Designing a minibinder for a ketosteroid isomerase-related protein

The target is a ketosteroid isomerase-related protein from Aeromicrobium.

Target sequence: MTEPRDGTHPFLRALDRLTAASEVGDEAAFAHLFSPDATIWQSTVQRETSVPEFVRILRILDRTVTELQYVDRRVDVFESGAVEQHVLEGTRMSDRMRVRLQACVVVRFDERGLIRELREYIDSGEAAEFVSRHRSNTGT

Starting binder sequence: MSPEEEAERRRLIEEIEEEEDELLNKEELSENEIEALAFLFYLTQKGVDMESASPKTLEEILKELRKILKEGGHEGYAEELVRRIKA

The two are predicted to dock like this:
């Protein structure tokens, strides 16, 4: 048997799987990457949420934005997790405009390699505009 | 808060969640339905927590949701609502 080569760190592979599931809207694959008691925190939401609530966010994205793609991914592994910086891009369905969302995500894994904690830092304006065609031109 | 107020809150939350679930489970969405989902997403991303919202706030959310479903969205509708809710 050939020993596995040094290759992609398990945390990197987990993040690749998370990204792929998110891009195609594979809710089951997405959810299976989390421990049952995982916690999620997003700077835009400003409270802890559950995996089911996070999956609901994915469902909304899949129904409001097409061509979801994570680009400019940069991942830094640490002892219990990883930090990923990326840009999420897509085409907003309501008006066919290209939209982007810059994010930094800190993920920590349990002993089984499942995500135990996910903290995402994003600009609330970019997040809100990502799915909504226009929200800042109220008086003009 | 009174028990009647709490019961009304829960009923309104349930109505909003049912509307959202119906939209998320549809095979195809109209433009208005896409904008309705986008409106709900916008509220969440601005930190609006329906579980802690007053009945008045929830009524405004439901009313706006239904208006979007009938008429579509317009510029600034969600931003103005959030400003009122958080004021």

All structures and binding outcomes here are computed predictions, not measurements.

1. Assess whether K26Y, I34T and E35Y damage the starting design's predicted binding. They do; it suffers greatly. Originally, the binder's Lys26 makes a backbone hydrogen bond with target Arg63, Ile34 rests against target Thr64 and Met93, and Glu35 grazes the surface. The variant cannot be placed reliably. Smaller, polar threonine may cover Met93 poorly, but no substitution is tested alone.

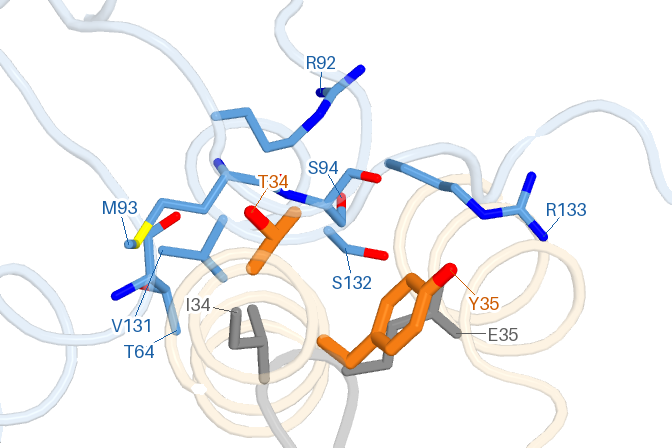
I34T and E35Y, overlaid on the earlier pose near target Thr64, Met93 and Ser94, with old side chains gray, new ones orange and target residues blue. The close-ups each come from a single predicted structure, whose polar contacts are dashed; the text follows the consensus of the predictions, so the two can differ.

2. Are L23F, L29P and E75F expected to raise or lower affinity? They are expected to lower it. Binder position 23 only brushes target Arg63 either way, while Phe75 trades glutamate's contact with target Asn137 for Ser132 and Arg133. Pro29 largely gives up the leucine's packing against Arg63, a plausible cost.

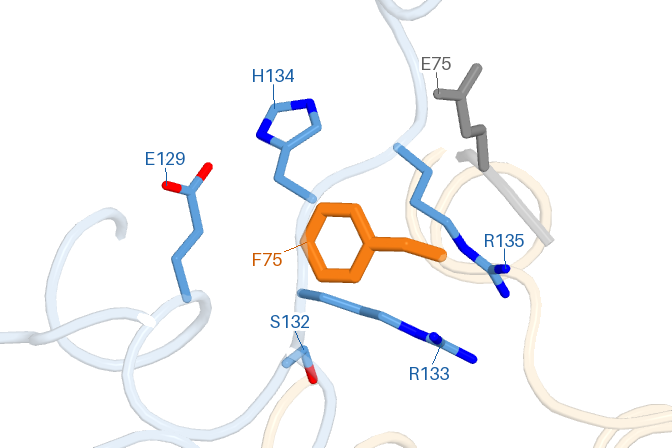
E75F near target Ser132, Arg133 and His134, with the old binder overlaid on the new pose.

3. Does the E35D, F41G and G73P variant show higher predicted affinity than the starting design? Yes, it is higher. The binder's Pro73 gains contact with target His134, and Asp35 stays peripheral. Gly41 abandons phenylalanine's packing against target Ile57, Ile60, Leu61 and Val131, and the binder's Ala38 and Tyr42 lose packing too. The contacts do not readily explain the gain. All three substitutions are carried forward.

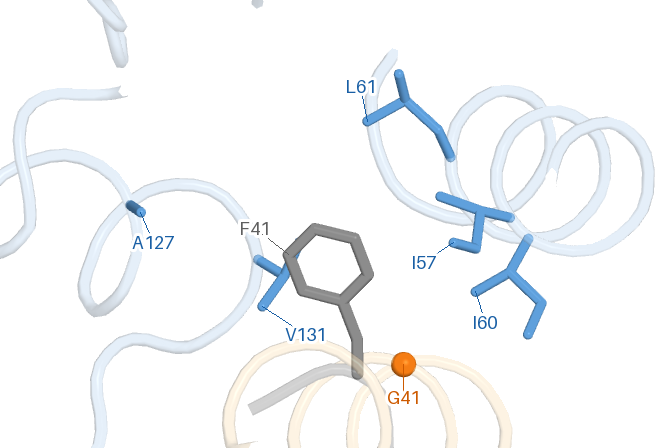
F41G beside target Ile57, Ile60, Leu61 and Val131.

4. Do E20H, E27D and A38D loosen the predicted hold relative to the best design so far? Yes, severely, and no dependable pose emerges. Histidine is unlikely to replace the salt bridge from the binder's Glu20 to target Arg56, and Asp38 would bring charge near nonpolar target Val131. Either could matter more than shortening the binder's Glu27, which only skims target Arg63.

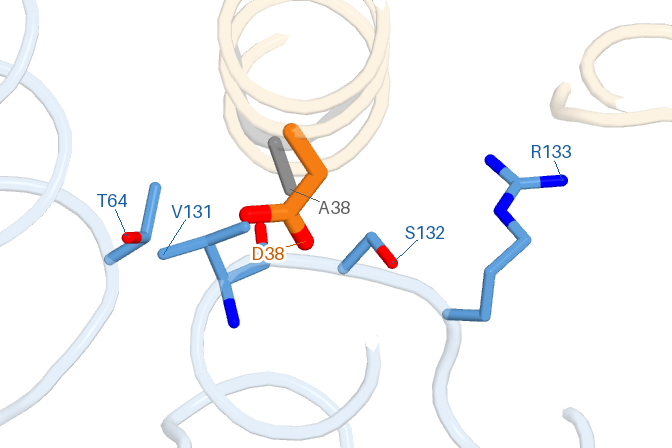
A38D near target Thr64, Val131 and Ser132.

5. Assess whether L24H, L29F and L37V harm predicted binding. They do; it falls sharply, leaving the binder's placement uncertain. In the best design so far, Leu24 lies against target Arg59 and Ile60, Leu29 against Arg63, and Leu37 against Ile60 and Arg63. Arginine's hydrocarbon stem offers a nonpolar surface, and these leucines may fit it better than rings or a shorter valine.

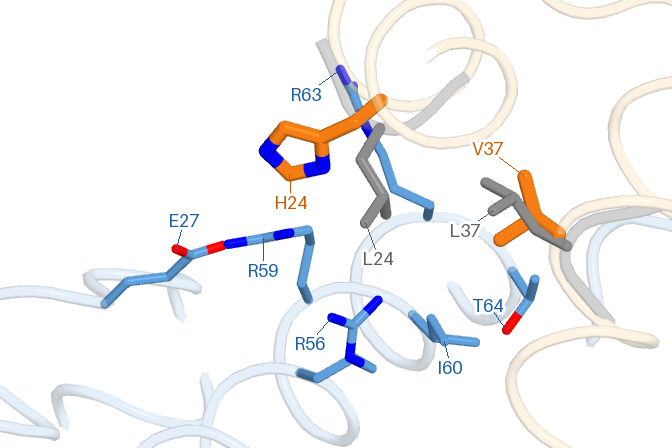
L24H and L37V near target Arg59, Ile60 and Arg63.

6. Should I34Y, L37M and Y42R be expected to enhance or reduce affinity? A large reduction is expected. The binder's Tyr34 keeps target Met93 but leaves Thr64, Met37 leaves target Ile60, and Arg42 hydrogen-bonds to the backbone of target Ala128. Elsewhere, binder Asp21 and Asn25 lose their bonds to target Arg56 and Arg59, and binder Asp49 nears the like-charged target Glu53. The new side chains may shift the binder unfavorably.

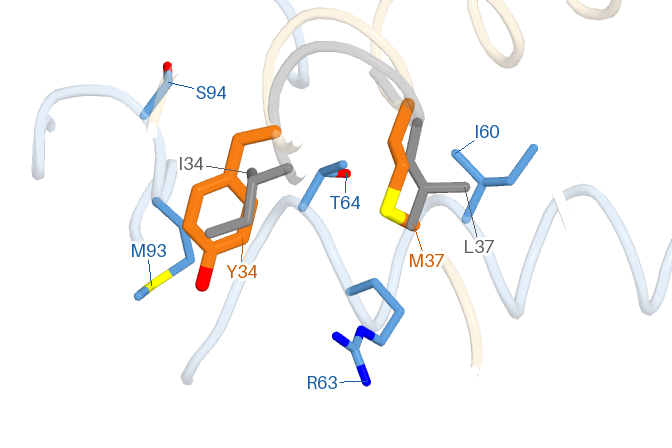
I34Y and L37M near target Ile60, Arg63, Thr64 and Met93.

7. Does the D21S, L40S and Q45M variant have greater modelled affinity than the best design so far? Yes, it does. The binder's Ser21 replaces a salt bridge to target Arg56 with a hydrogen bond, and Ser40 just reaches target Ile60. Met45 exchanges glutamine's hydrogen bond to target Thr44 for packing on Ala127 and Ala128, and binder Tyr42 and Lys46 also settle against Ala128. Better coverage of these nonpolar alanines may explain the gain. All three substitutions are kept.

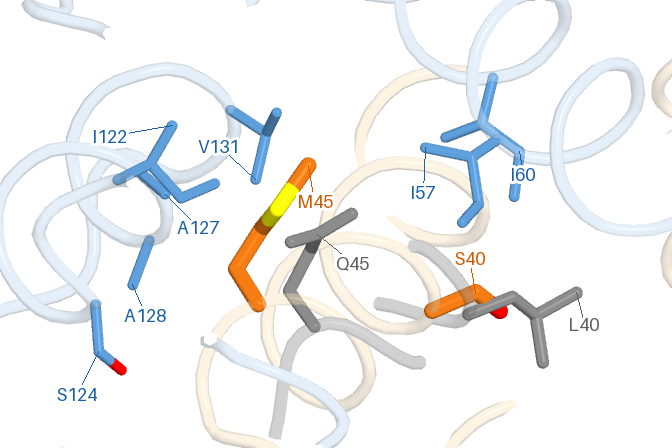
Q45M and L40S near target Ile60, Ala127 and Ala128.

8. Do E20D, L23Q and Y42H weaken the binder's predicted grip? Yes, it weakens. The binder's Asp20 preserves the salt bridge to target Arg56, and Gln23 remains marginal. Tyr42 spans target Ala128, Ser132 and His134, whereas the smaller His42 retains only Ala128, which may account for the decline.

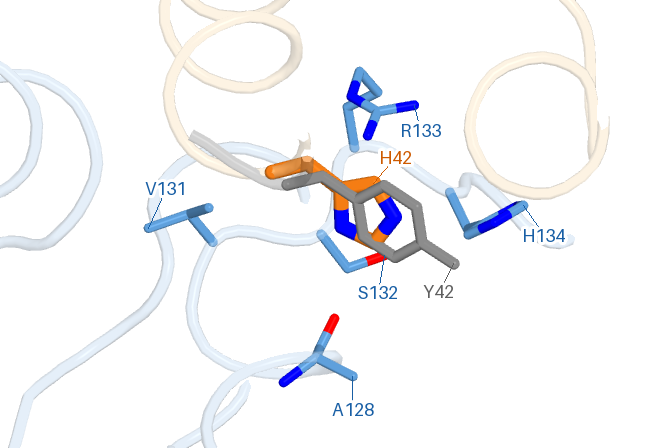
Y42H beside target Ala128, Ser132 and His134.

9. Assess whether E17M, E64L and P73V impair computed binding. They don't; it is about the same. The binder's Met17 keeps a backbone hydrogen bond with target Arg56 and adds packing there. Position 64 makes no lasting contact, and Val73 scarcely reaches target Arg133. Even with a new hydrogen bond from binder Glu79 to target His134, there is no clear gain, so the substitutions are dropped.

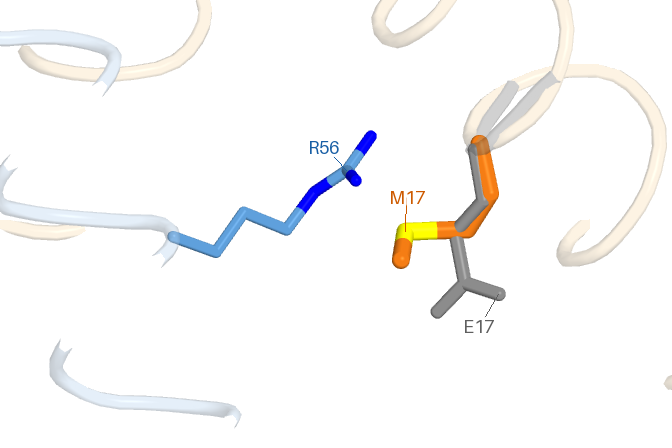
E17M beside target Arg56.

10. Are E17A, L24Y and N25Y expected to strengthen or weaken binding? They are expected to weaken it greatly, and no reliable pose is found. The binder's Glu17 bonds with target Arg56, Leu24 nestles among Arg59, Ile60 and Arg63, and Asn25 hydrogen-bonds to Arg59. Adjacent tyrosines may be too bulky here, though the loss of Glu17 could also contribute.

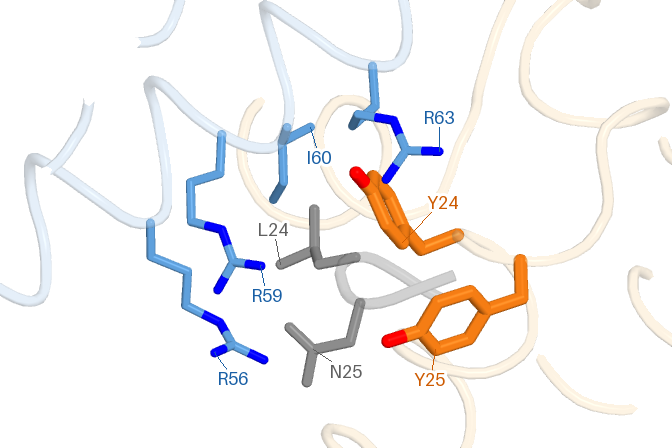
L24Y and N25Y, overlaid on the earlier pose near target Arg56, Arg59, Ile60 and Arg63.

11. Does the L29P, D35Y and D49N variant exceed the best design so far in predicted affinity? No, it falls far short. The binder's Pro29 loses target Arg63, Tyr35 swaps a salt bridge with target Arg133 for packing on Ser94, and Asn49 still touches target Arg47 but without a salt bridge. Proline again accompanies lost packing at position 29, although any of these losses could matter.

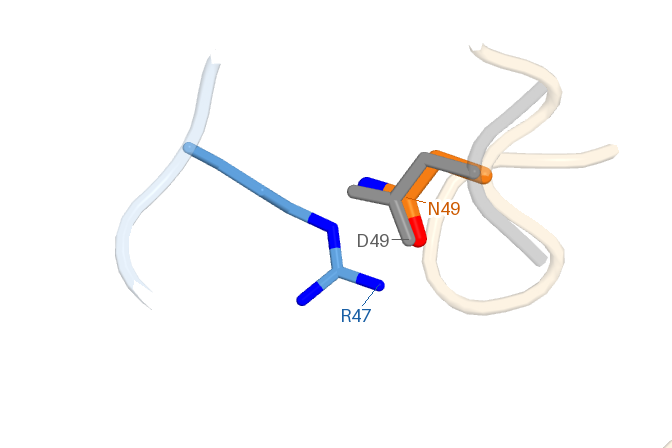
D49N beside target Arg47.

12. Do D35R, L37I and M45L reduce the modelled hold on the target? Yes, it is reduced. The binder's Ile37 adds contacts with target Ile60 and Thr64, and Leu45 adds Val131. However, Arg35 forfeits the salt bridge to target Arg133, and binder Ser21 loses its hydrogen bond to target Arg56 as binder Thr44 gains one. Extra packing apparently does not guarantee a better fit.

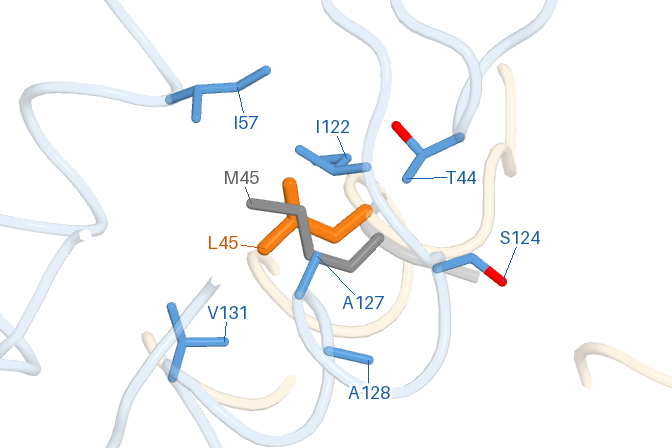
M45L near target Ala127, Ala128 and Val131.

13. Assess whether L37R, A38N and E75R damage predicted binding. They do, heavily. The binder adopts a different pose, with Arg37 hydrogen-bonding to target Arg63, Asn38 to target Thr64, and Arg75 making no lasting contact. Larger polar side chains may not fit where binder Leu37 and Ala38 lie against target Arg63 and Ser132.

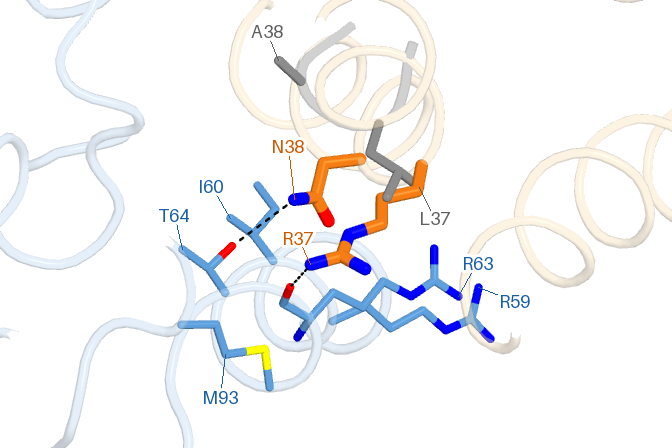
A38N and L37R near target Ile60, Arg63 and Thr64, with the old binder overlaid on the new pose.

14. Are E17D, L37K and D49Q expected to increase or decrease affinity? A steep decrease is expected. The pose changes: the binder's Asp17 and Gln49 lose target Arg56 and Arg47, while Lys37 leaves Arg63 for a salt bridge with target Asp76. As in design 13, a positive charge at position 37 may be unwelcome beside Arg63.

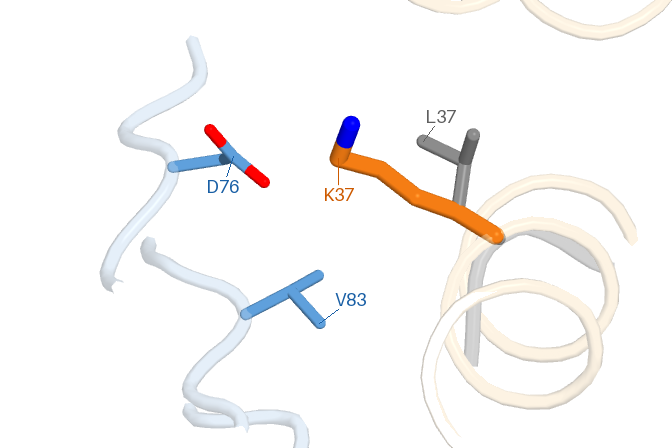
L37K near target Asp76 and Val83, with the old binder overlaid on the new pose.

15. Does the N25D, D49N and E59R variant show enhanced predicted affinity? No, it is comparable to the best design so far, which stays. The binder's Asp25 turns a hydrogen bond with target Arg59 into a salt bridge, Asn49 does the reverse at target Arg47, and binder position 59 stays off the interface. The exchanges may cancel, or both sites may simply accept either partner. D49N alone now seems unlikely to explain design 11.

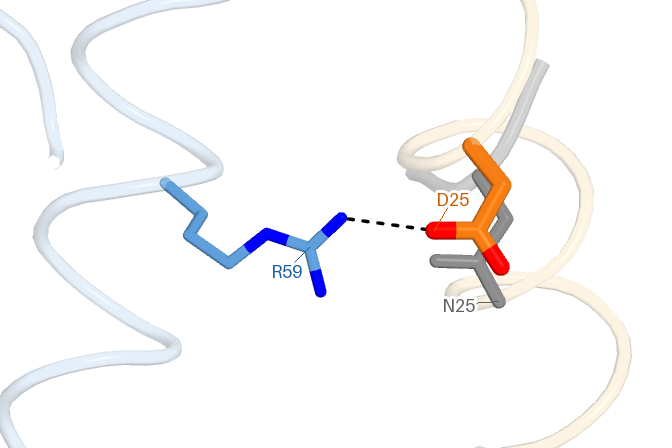
N25D beside target Arg59.

16. Do E20D, L29M and I34F loosen the predicted hold? Yes, markedly. The binder's Asp20 loses the salt bridge to target Arg56, Met29 stays on Arg63, and Phe34 spreads from target Met93 onto Thr64 and Ser94. Binder Glu31 gains a salt bridge to target Arg133, but Ser21, Tyr42 and Met45 each lose contacts. As in design 6, a ring at position 34 may displace the binder.

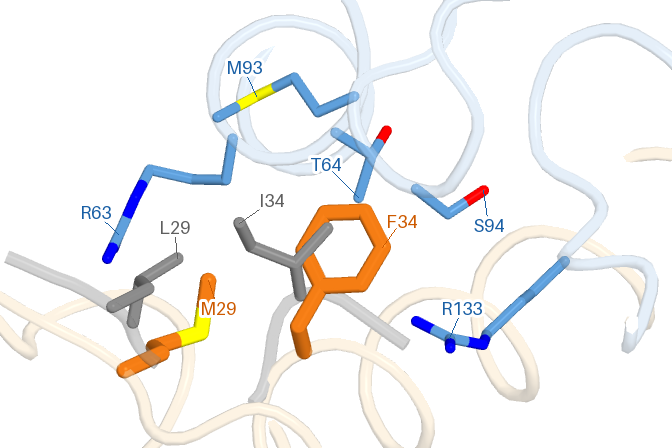
I34F and L29M near target Arg63, Thr64, Met93 and Ser94.

17. Assess whether L24F, M45I and G76P hurt modelled binding. They do; it suffers. The binder's Phe24 loses packing on target Arg63 and a backbone hydrogen bond with Arg59, and binder Asn25 also releases Arg59. Ile45 gains target Thr44 and Val131 but leaves Ala128, while Pro76 has no lasting contact. Disturbance around the arginines is a plausible cause.

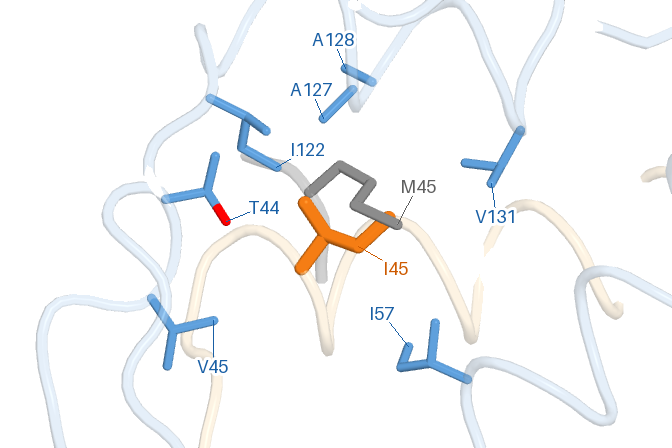
M45I near target Thr44, Ala127, Ala128 and Val131.

18. Are E17L, M45F and E64L expected to enhance or reduce affinity? They are expected to enhance it. The binder's Phe45 keeps target Ala127 and Ala128, extends to Ile57, Leu61, Ile122 and Val131, and makes a backbone hydrogen bond with Ser124. Leu17 packs against target Arg56 instead of hydrogen-bonding, and Leu64 stays off the interface. Binder Thr44 replaces Ser21 in bonding to Arg56, and binder Glu79 bonds to target His134. Design 9 changes positions 17 and 64 similarly with little effect, so the ring filling a nonpolar pocket is the likeliest explanation, though it is not isolated. All three substitutions are kept.

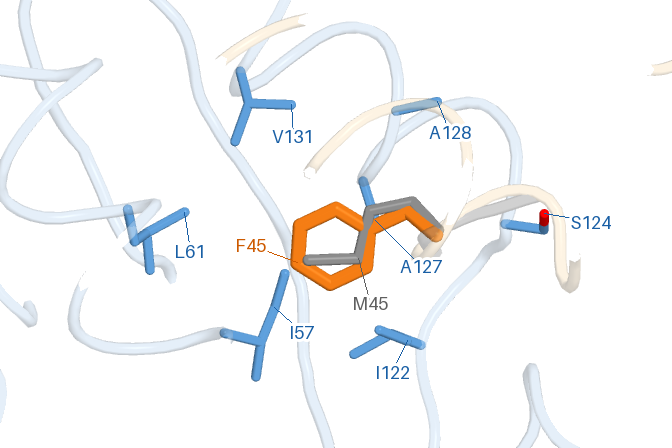
M45F among target Ile57, Leu61, Ile122, Ala127, Ala128 and Val131.

Design 18 is the best overall, with a confidently modelled interface and far better predicted binding than the start. It carries E17L, D21S, E35D, L40S, F41G, Q45F, E64L and G73P.

Final binder sequence: MSPEEEAERRRLIEEILEEESELLNKEELSENEIDALAFSGYLTFKGVDMESASPKTLEEILKLLRKILKEGPHEGYAEELVRRIKA

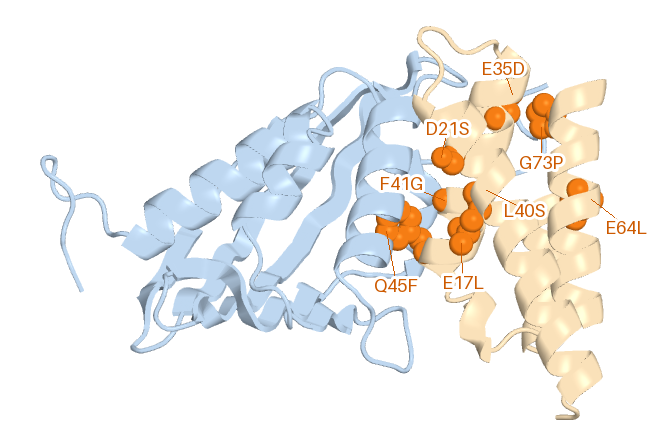
The final complex, with the target pale blue, the binder pale orange and side chains that differ from the start as orange spheres.

What does this target want from a binder? Because the substitutions come in groups, each preference is an inference. The predictions favor a large nonpolar side chain, preferably phenylalanine, at binder position 45, facing target Ile57, Leu61, Ile122, Ala127, Ala128 and Val131. With glycine at binder position 41, this ring covers part of the surface that Phe41 occupies in the starting design. Binder Tyr42 covers the neighboring target Ala128, Ser132 and His134.

The predictions also favor leucines at binder positions 24, 29 and 37 around target Arg63, isoleucine at 34 against target Met93, and a small alanine at 38. Acidic or polar partners suit the target's arginines: binder Glu20 for Arg56, and asparagine or aspartate at binder positions 25 and 49 for Arg59 and Arg47. They disfavor rings at binder positions 24 and 34, proline at 29, positive charge at 37 and larger polar side chains at 38.